# Fitting a minibinder to a helix and loop of a diguanylate cyclase

This site on a diguanylate cyclase from the PVC group poses a problem of mixed chemistry. A small nonpolar patch of alanines, an isoleucine and a loop tyrosine lies among polar and basic side chains, so a binder has to cover the carbon without leaving the surrounding groups stripped of water and unpaired.

Target sequence: MSDIPTSLPLWLALLSLSEQATRDWLTGLHNRRYFEETLADHIAAANRYDRKLSLVLFDIDHFKQINDRNGHEAGDSALKHFGKILQATTRAADIVCRYGGDEFAVILPETGRENAERFAQRVIAKQKYPTVTTGIAALPSANLVAAADADLMLRKRESRRSPSQ

Starting minibinder, 63 residues: MTLTNEEFEAKVAAIVAKGKEKGMDVETFEGNLYFPFIAIGADLTEAQYDRMDEAVEEWDAAQ

Computed backbone of the complex, before any changes:
Amino acid sequence: MSDIPTSLPLWLALLSLSEQATRDWLTGLHNRRYFEETLADHIAAANRYDRKLSLVLFDIDHFKQINDRNGHEAGDSALKHFGKILQATTRAADIVCRYGGDEFAVILPETGRENAERFAQRVIAKQKYPTVTTGIAALPSANLVAAADADLMLRKRESRRSPSQ
Amino acid sequence: MTLTNEEFEAKVAAIVAKGKEKGMDVETFEGNLYFPFIAIGADLTEAQYDRMDEAVEEWDAAQ
Repeated sequence: MSDIPTSLPLWLALLSLSEQATRDWLTGLHNRRYFEETLADHIAAANRYDRKLSLVLFDIDHFKQINDRNGHEAGDSALKHFGKILQATTRAADIVCRYGGDEFAVILPETGRENAERFAQRVIAKQKYPTVTTGIAALPSANLVAAADADLMLRKRESRRSPSQ
Repeated sequence: MTLTNEEFEAKVAAIVAKGKEKGMDVETFEGNLYFPFIAIGADLTEAQYDRMDEAVEEWDAAQ
């Protein structure tokens, strides 16, 4: 009859542990583990119901140099600041995650490539310093993360080659 | 958090003076200029962002 735990303090402890297991302490964003699990669920649902889905990766430019030159508190401030920009630019249905040390990921449900690019440009416009590089991919894709990462690496390579544009 | 332009300019001037005292390269100076405002969550105007970009450019040119 009762599928609810017999101890309410145990439920509260489990909720707190779930937050610690799914959230990044510094930024308050979801962590990489949560991202990977949630993305898999969104891909499955999007494929099943023939819905759009996009992924945007962000990487903070020169993040190691910022830590080296301005100290780790500056690096932490950069991470927290960018996390706030992402949260202010996304909708409730969007999933915002800290994917790595200076890497962030945003899952955009019901969003095609073109609108994902518009979202990325809004983020870039708000993030004055430090600048970020983006990588974008949309379904259909055999591996959405790999495609977004390849796009990110391509844009980083174009920056190093000093493109005329 | 909103700063008056006087408060903003005073902070910029102090950072410039400290950068000269310590002989900062342009990349260190740029971070030392931006991060105090980032850390307090300052709501800077576009003109104030332009002023900081100008300060970094002037610093770079003076190297």

All structures and binding effects described here are computed, and none is measured.

At the start, the binder works mainly through helix 2. Its Phe35 lies against target Ile66, Asn70, Ala74, Ala78 and Tyr129, and its Ile38 against target Ser77, His81 and Tyr129. Binder Glu30 and Tyr34 also flank that tyrosine. Target Asn70 makes a backbone hydrogen bond with binder Thr28 and another hydrogen bond with binder Asn32. At the edges, binder Glu27 meets target Arg69, and binder Tyr49, on helix 3, meets target Lys128.

## Helix 2 and the target's loop tyrosine

The first candidate, p.Lys20Glu with p.Glu30Pro, is predicted to associate less readily than the starting design. Binder position 20, on helix 1, has no lasting contact in either form, and Pro30 still touches target Tyr129. Binder Glu27 gains a salt bridge to target Arg69 and binder Gly31 a backbone hydrogen bond to Tyr129, while binder Asn32 loses its bond to target Asn70. That loss, or strain from a helical proline, may outweigh the gains.

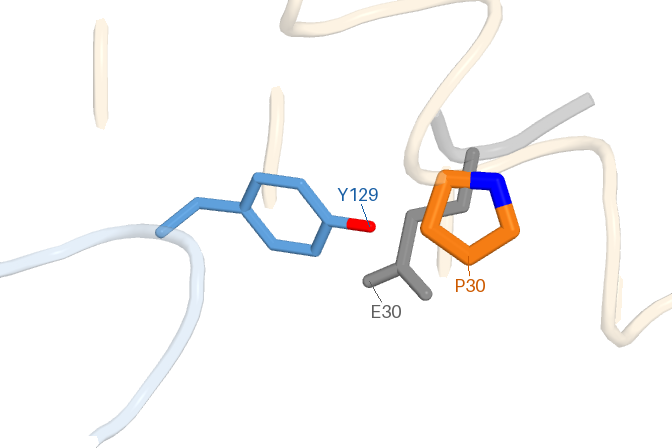
The p.Glu30Pro edit beside target Tyr129, with the old side chain gray, the new one orange and the target blue. Here and below, any dashes link polar atoms that lie close in one sampled model; the text goes by what most predictions agree on, which may be fewer bonds.

Introducing p.Glu30Asp lowers the predicted affinity. Glutamate rests against target Tyr129, whereas the aspartate variant cannot be placed reliably. The charge is unchanged, so I suspect aspartate's shorter reach or its poorer fit in a helix.

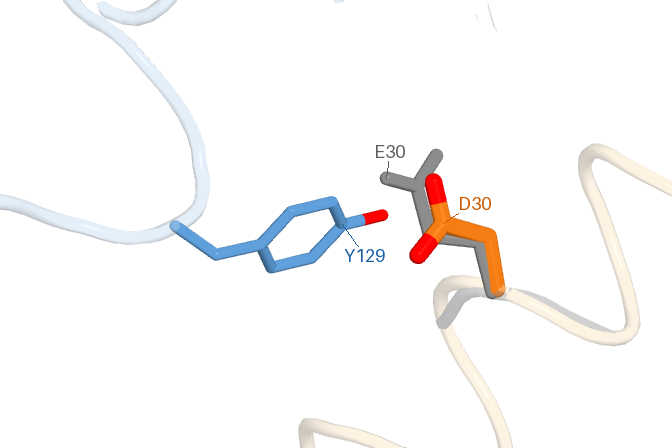
The p.Glu30Asp edit beside target Tyr129.

Relative to the running best, still the starting design, p.Gly31Gln with p.Tyr49Gln greatly weakens the modelled association. Binder Gly31 grazes target Asn70 and Tyr129, and Tyr49 leans on target Lys128, but the variant has no dependable binding geometry. A side chain at 31 may crowd the interface, and losing the ring at 49 may cost packing.

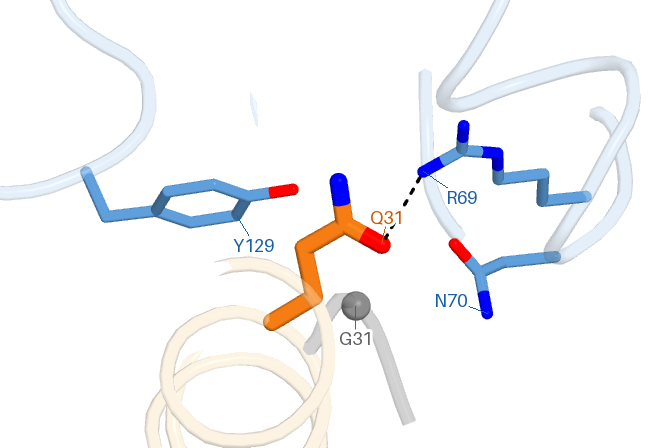
The p.Gly31Gln edit among target Arg69, Asn70 and Tyr129.

For p.Glu30Leu with p.Phe35Tyr, the computed binding is much weaker. Both original residues touch target Tyr129, and no convincing complex emerges once they change. Burying an unpaired hydroxyl near target Ala74 and Ala78 would be costly, although the leucine could also be responsible.

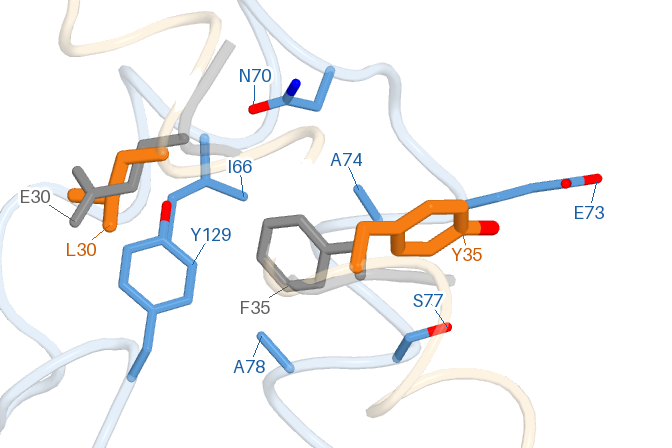
The p.Phe35Tyr and p.Glu30Leu edits with target Ile66, Asn70, Ala74, Ala78 and Tyr129.

## Helix 3 and the connecting loop

The variant carrying p.Met52Leu and p.Asp53Glu is predicted to associate more readily, and becomes the running best. Neither helix 3 position holds a contact with the target before or after, so contacts do not explain the gain. Glutamate generally suits a helix better than aspartate, and the pair may steady the fold.

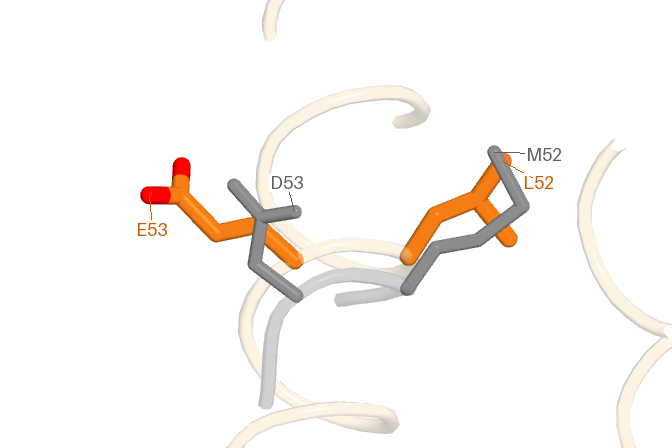
The p.Met52Leu and p.Asp53Glu edits, with no target residue near enough to draw.

Introducing p.Pro36Gln and p.Gly41Asp raises the predicted affinity, and both are carried forward. In the binder's loop, Asp41 forms a salt bridge with target Lys84, where glycine offered no stable contact. Position 36 stays off the target, though removing proline may relax helix 2. Binder Phe35 also gains target Pro130, while binder Asn32 and Ile38 lose target Asn70 and Tyr129, respectively. The charge pair is an attractive explanation, but either edit could contribute.

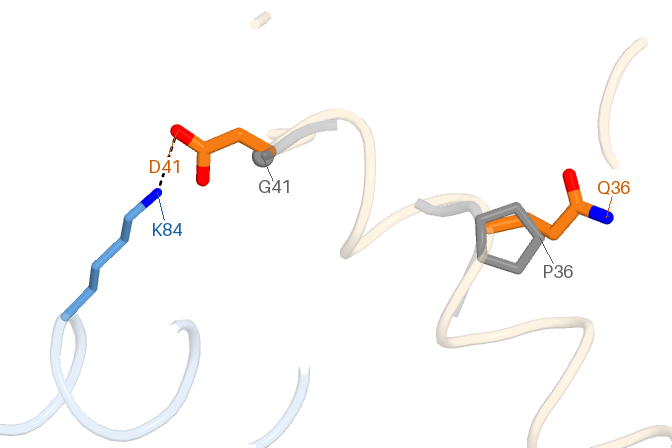
The p.Gly41Asp and p.Pro36Gln edits with target Lys84.

## The nonpolar patch and its rim

Against this running best, p.Glu30Arg with p.Phe35Asn weakens the modelled association. Arg30 keeps the contact with target Tyr129. Asn35, however, reaches only target Ala74, whereas phenylalanine also covers Ile66, Ala78, Tyr129 and Pro130. A small polar amide is probably a poor partner for so much carbon.

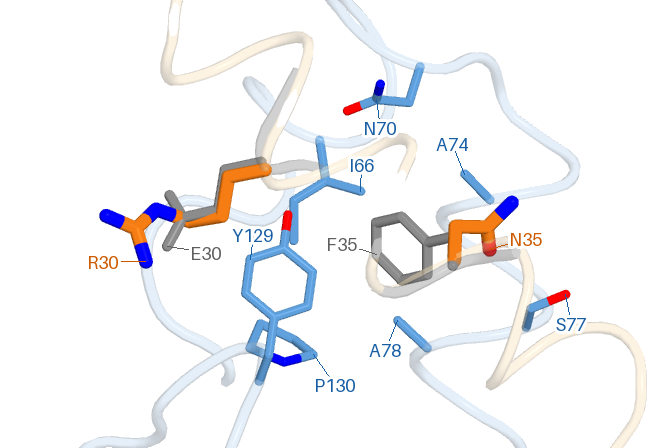
The p.Phe35Asn and p.Glu30Arg edits with target Ile66, Ala74, Ala78, Tyr129 and Pro130.

Computed binding for p.Asp41Leu with p.Tyr49Phe is far weaker. The original residues engage target Lys84 and Lys128, respectively, and the variant finds no trustworthy placement. Leucine cannot make the salt bridge and phenylalanine lacks the hydroxyl, but this candidate cannot separate those effects.

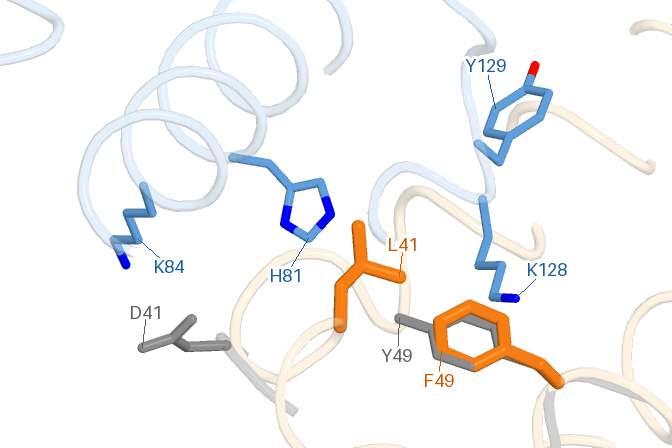
The p.Asp41Leu and p.Tyr49Phe edits, laid onto the earlier design's pose, with target His81, Lys84, Lys128 and Tyr129.

The p.Ala39Ser and p.Tyr49Trp variant is expected to associate about as readily as the running best, which stays in place. Trp49 lies against target Lys128 as tyrosine does, and Ser39 brushes target Ser77 where alanine had no regular contact. Binder Ile38 regains target Tyr129 as binder Phe35 loses target Pro130. The larger ring appears to add little.

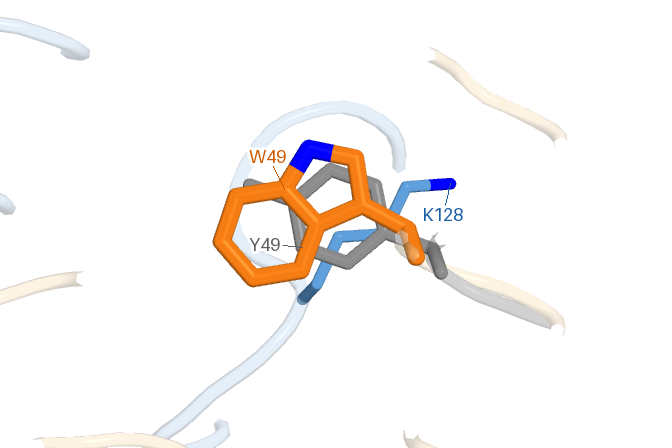
The p.Tyr49Trp edit beside target Lys128.

Introducing p.Thr28Ser and p.Tyr34Leu sharply reduces the predicted affinity. Beforehand, Thr28 has its backbone hydrogen bond with target Asn70 and Tyr34 sits against target Tyr129; afterwards, the binder's position is uncertain. Serine could in principle keep a backbone bond, so I lean toward the lost ring as the cause.

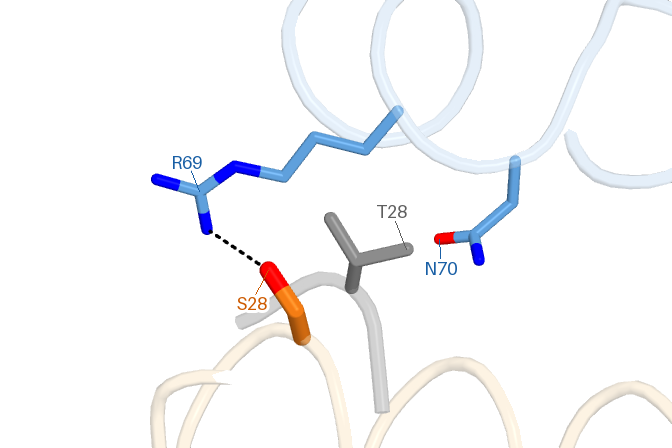
The p.Thr28Ser edit with target Arg69 and Asn70.

Relative to the running best, p.Phe35Ala with p.Ile38Tyr strengthens the modelled association, and both edits are kept. Ala35 retains only target Ala74 from phenylalanine's broad footprint. Tyr38 keeps isoleucine's contacts with target Ser77 and His81, adds packing against Tyr129, and hydrogen bonds to that residue's backbone. Positions 35 and 38 are about a helical turn apart, so the aromatic bulk moves along the same face. Its new attachment to the target loop plausibly more than repays the packing lost at 35.

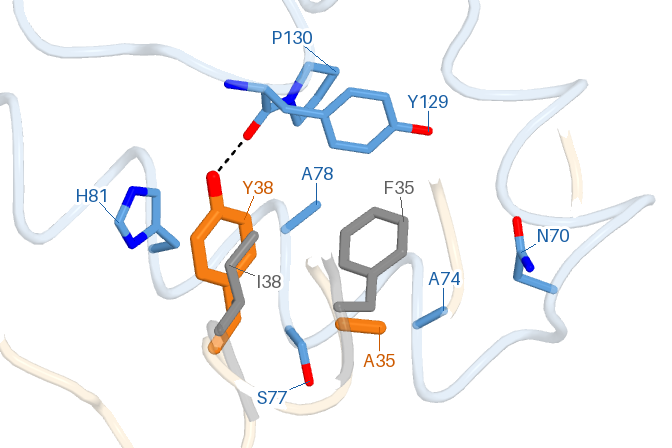
The p.Phe35Ala and p.Ile38Tyr edits with target Ala74, Ser77, Ala78, His81 and Tyr129.

For p.Ala35Leu alone, the computed binding is tighter, giving a new running best. Alanine touches only target Ala74, while leucine extends to Ala78 and Tyr129. Binder Tyr38 gives up target Ser77 but keeps its hydrogen bond. Leucine seems to refill the nonpolar space while leaving room for the neighboring ring.

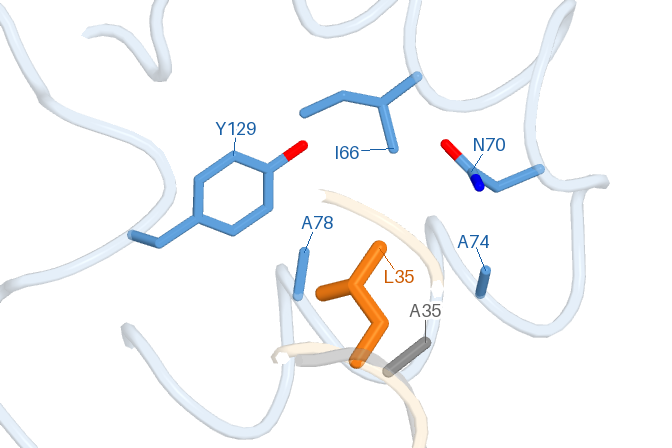
The p.Ala35Leu edit among target Ile66, Asn70, Ala74, Ala78 and Tyr129.

The candidate with p.Tyr34Glu and p.Tyr38Leu is predicted to associate far less readily. Both binder tyrosines contact target Tyr129, and without them no reliable arrangement appears. Removing two rings and a hydrogen bond, while putting a charge beside the target's ring, probably dismantles the hold on that loop.

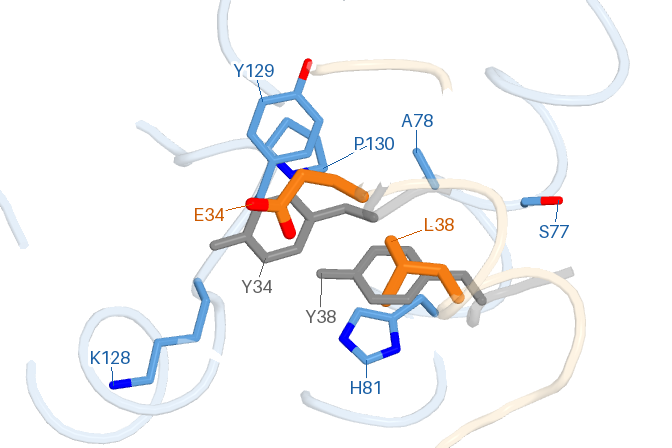
The p.Tyr38Leu and p.Tyr34Glu edits with target His81, Lys128, Tyr129 and Pro130.

## Around the target's lysines

Introducing p.Leu35Ala and p.Glu46Ala decreases the predicted affinity. Position 35 again loses target Ala78 and Tyr129, although binder Tyr38 recovers target Ser77. On helix 3, the salt bridge that Glu46 makes with target Lys128 in the running best disappears. Alanine at 35 has already fared worse than leucine, so the bridge's own value remains unclear.

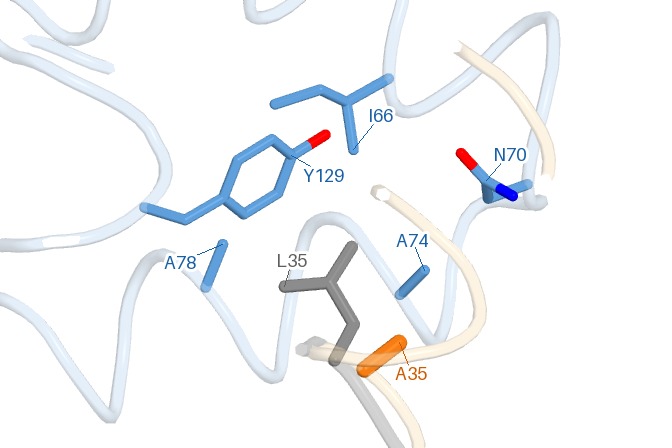
The p.Leu35Ala edit among target Ile66, Asn70, Ala74, Ala78 and Tyr129.

Compared with the running best, p.Asp41Lys weakens the modelled association. Aspartate pairs with target Lys84, whereas lysine finds no lasting partner. This single edit supports a preference for negative charge here, whether the cost comes from lost attraction or added repulsion.

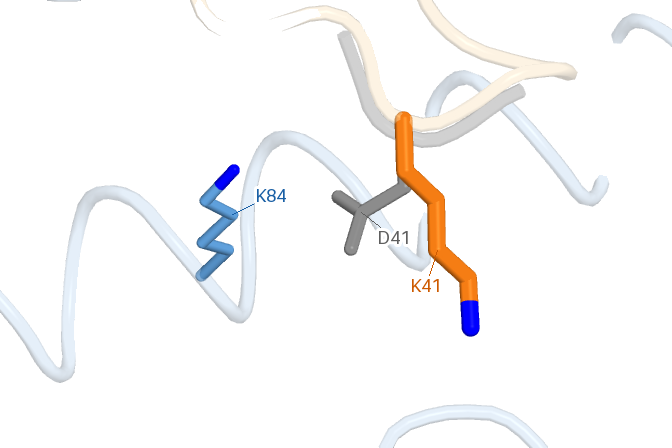
The p.Asp41Lys edit beside target Lys84.

Computed binding for p.Tyr49Phe is essentially unaltered, and the running best keeps its tyrosine. Either ring rests on target Lys128, so the hydroxyl looks dispensable. That casts suspicion on p.Asp41Leu in the earlier pair, although the binder has changed since then.

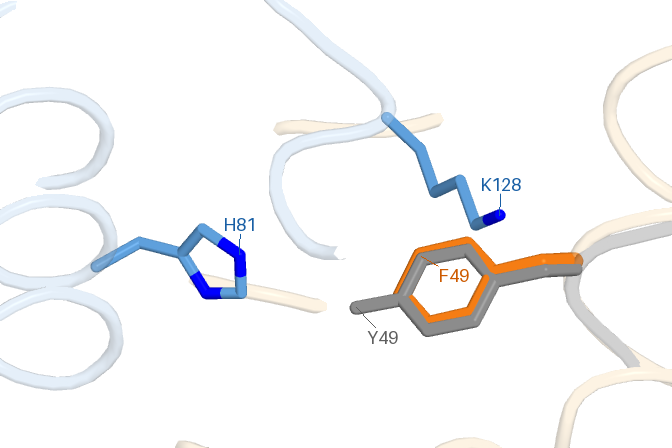
The p.Tyr49Phe edit with target His81 and Lys128.

## Helix 2 opposite target Ser77, His81 and Tyr129

The p.Tyr34Met and p.Tyr38Phe variant is expected to associate much less readily than the running best. Met34 still meets target Tyr129, and Phe38 still meets target His81 and Tyr129, but the hydrogen bond to the loop backbone is gone. With the packing partners preserved, the Tyr38 hydroxyl looks important, though methionine may also be a poor substitute for the ring at 34.

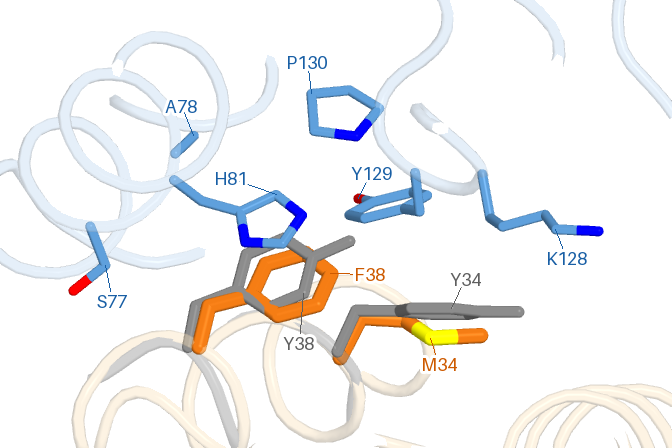
The p.Tyr38Phe and p.Tyr34Met edits with target His81, Lys128, Tyr129 and Pro130.

Introducing p.Ala39Pro greatly lowers the predicted affinity. Both residues only skim target Ser77, so the contacts offer no explanation. Proline lacks the amide hydrogen that a helix uses, and may distort helix 2 right beside binder Tyr38.

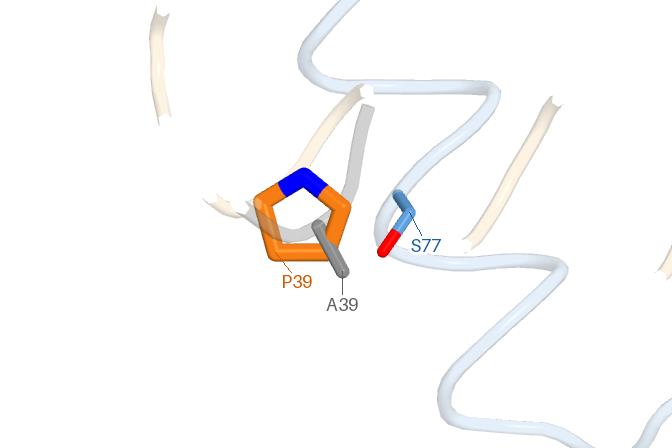
The p.Ala39Pro edit beside target Ser77.

Relative to the running best, p.Tyr38Leu severely weakens the modelled association. Leucine keeps target His81 but loses both the packing against Tyr129 and the bond to its backbone. Here position 38 is isolated, and the result suggests that reaching across to the target loop is the tyrosine's main contribution.

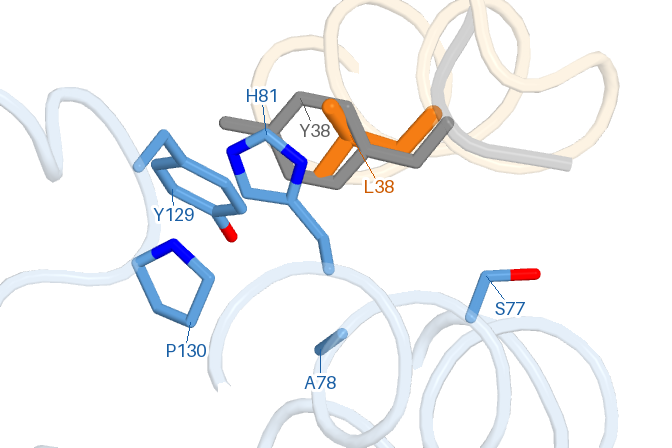
The p.Tyr38Leu edit with target Ser77, Ala78, His81, Tyr129 and Pro130.

## The whole interface

The best design overall is the one produced by p.Ala35Leu. Compared with the start, it carries p.Phe35Leu, p.Pro36Gln, p.Ile38Tyr, p.Gly41Asp, p.Met52Leu and p.Asp53Glu. Its predicted binding is far better, and its interface is modelled with confidence.

Final sequence: MTLTNEEFEAKVAAIVAKGKEKGMDVETFEGNLYLQFYAIDADLTEAQYDRLEEAVEEWDAAQ

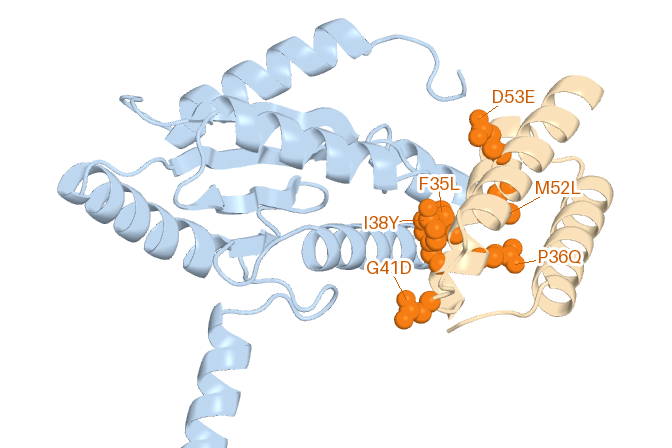
The final complex, with the target pale blue, the binder pale orange and the side chains that differ from the start as orange spheres.

The predictions favor a binder that surrounds target Tyr129 from one face of a helix. Binder position 38 wants tyrosine, whose ring spans target His81 and Tyr129 and whose hydroxyl can bond to the loop backbone. Beside it, position 35 does better with leucine than alanine for covering target Ala74 and Ala78. Binder Tyr34 and Glu30 are worth keeping, as is Thr28 opposite target Asn70, although of these only Glu30 is ever edited alone.

Around that center, the models favor acids facing the target's lysines. Binder Asp41 and Asp43 pair with target Lys84, and binder Glu46 with target Lys128, with the firmest evidence for Asp41. Position 49 appears to accept tyrosine, phenylalanine or tryptophan. The predictions argue against leucine at 38, lysine at 41, aspartate at 30 and proline within helix 2. More tentatively, because the evidence comes from paired edits, they also discourage polar groups at 35, bulk at 31, leucine at 41 and loss of the ring at 34.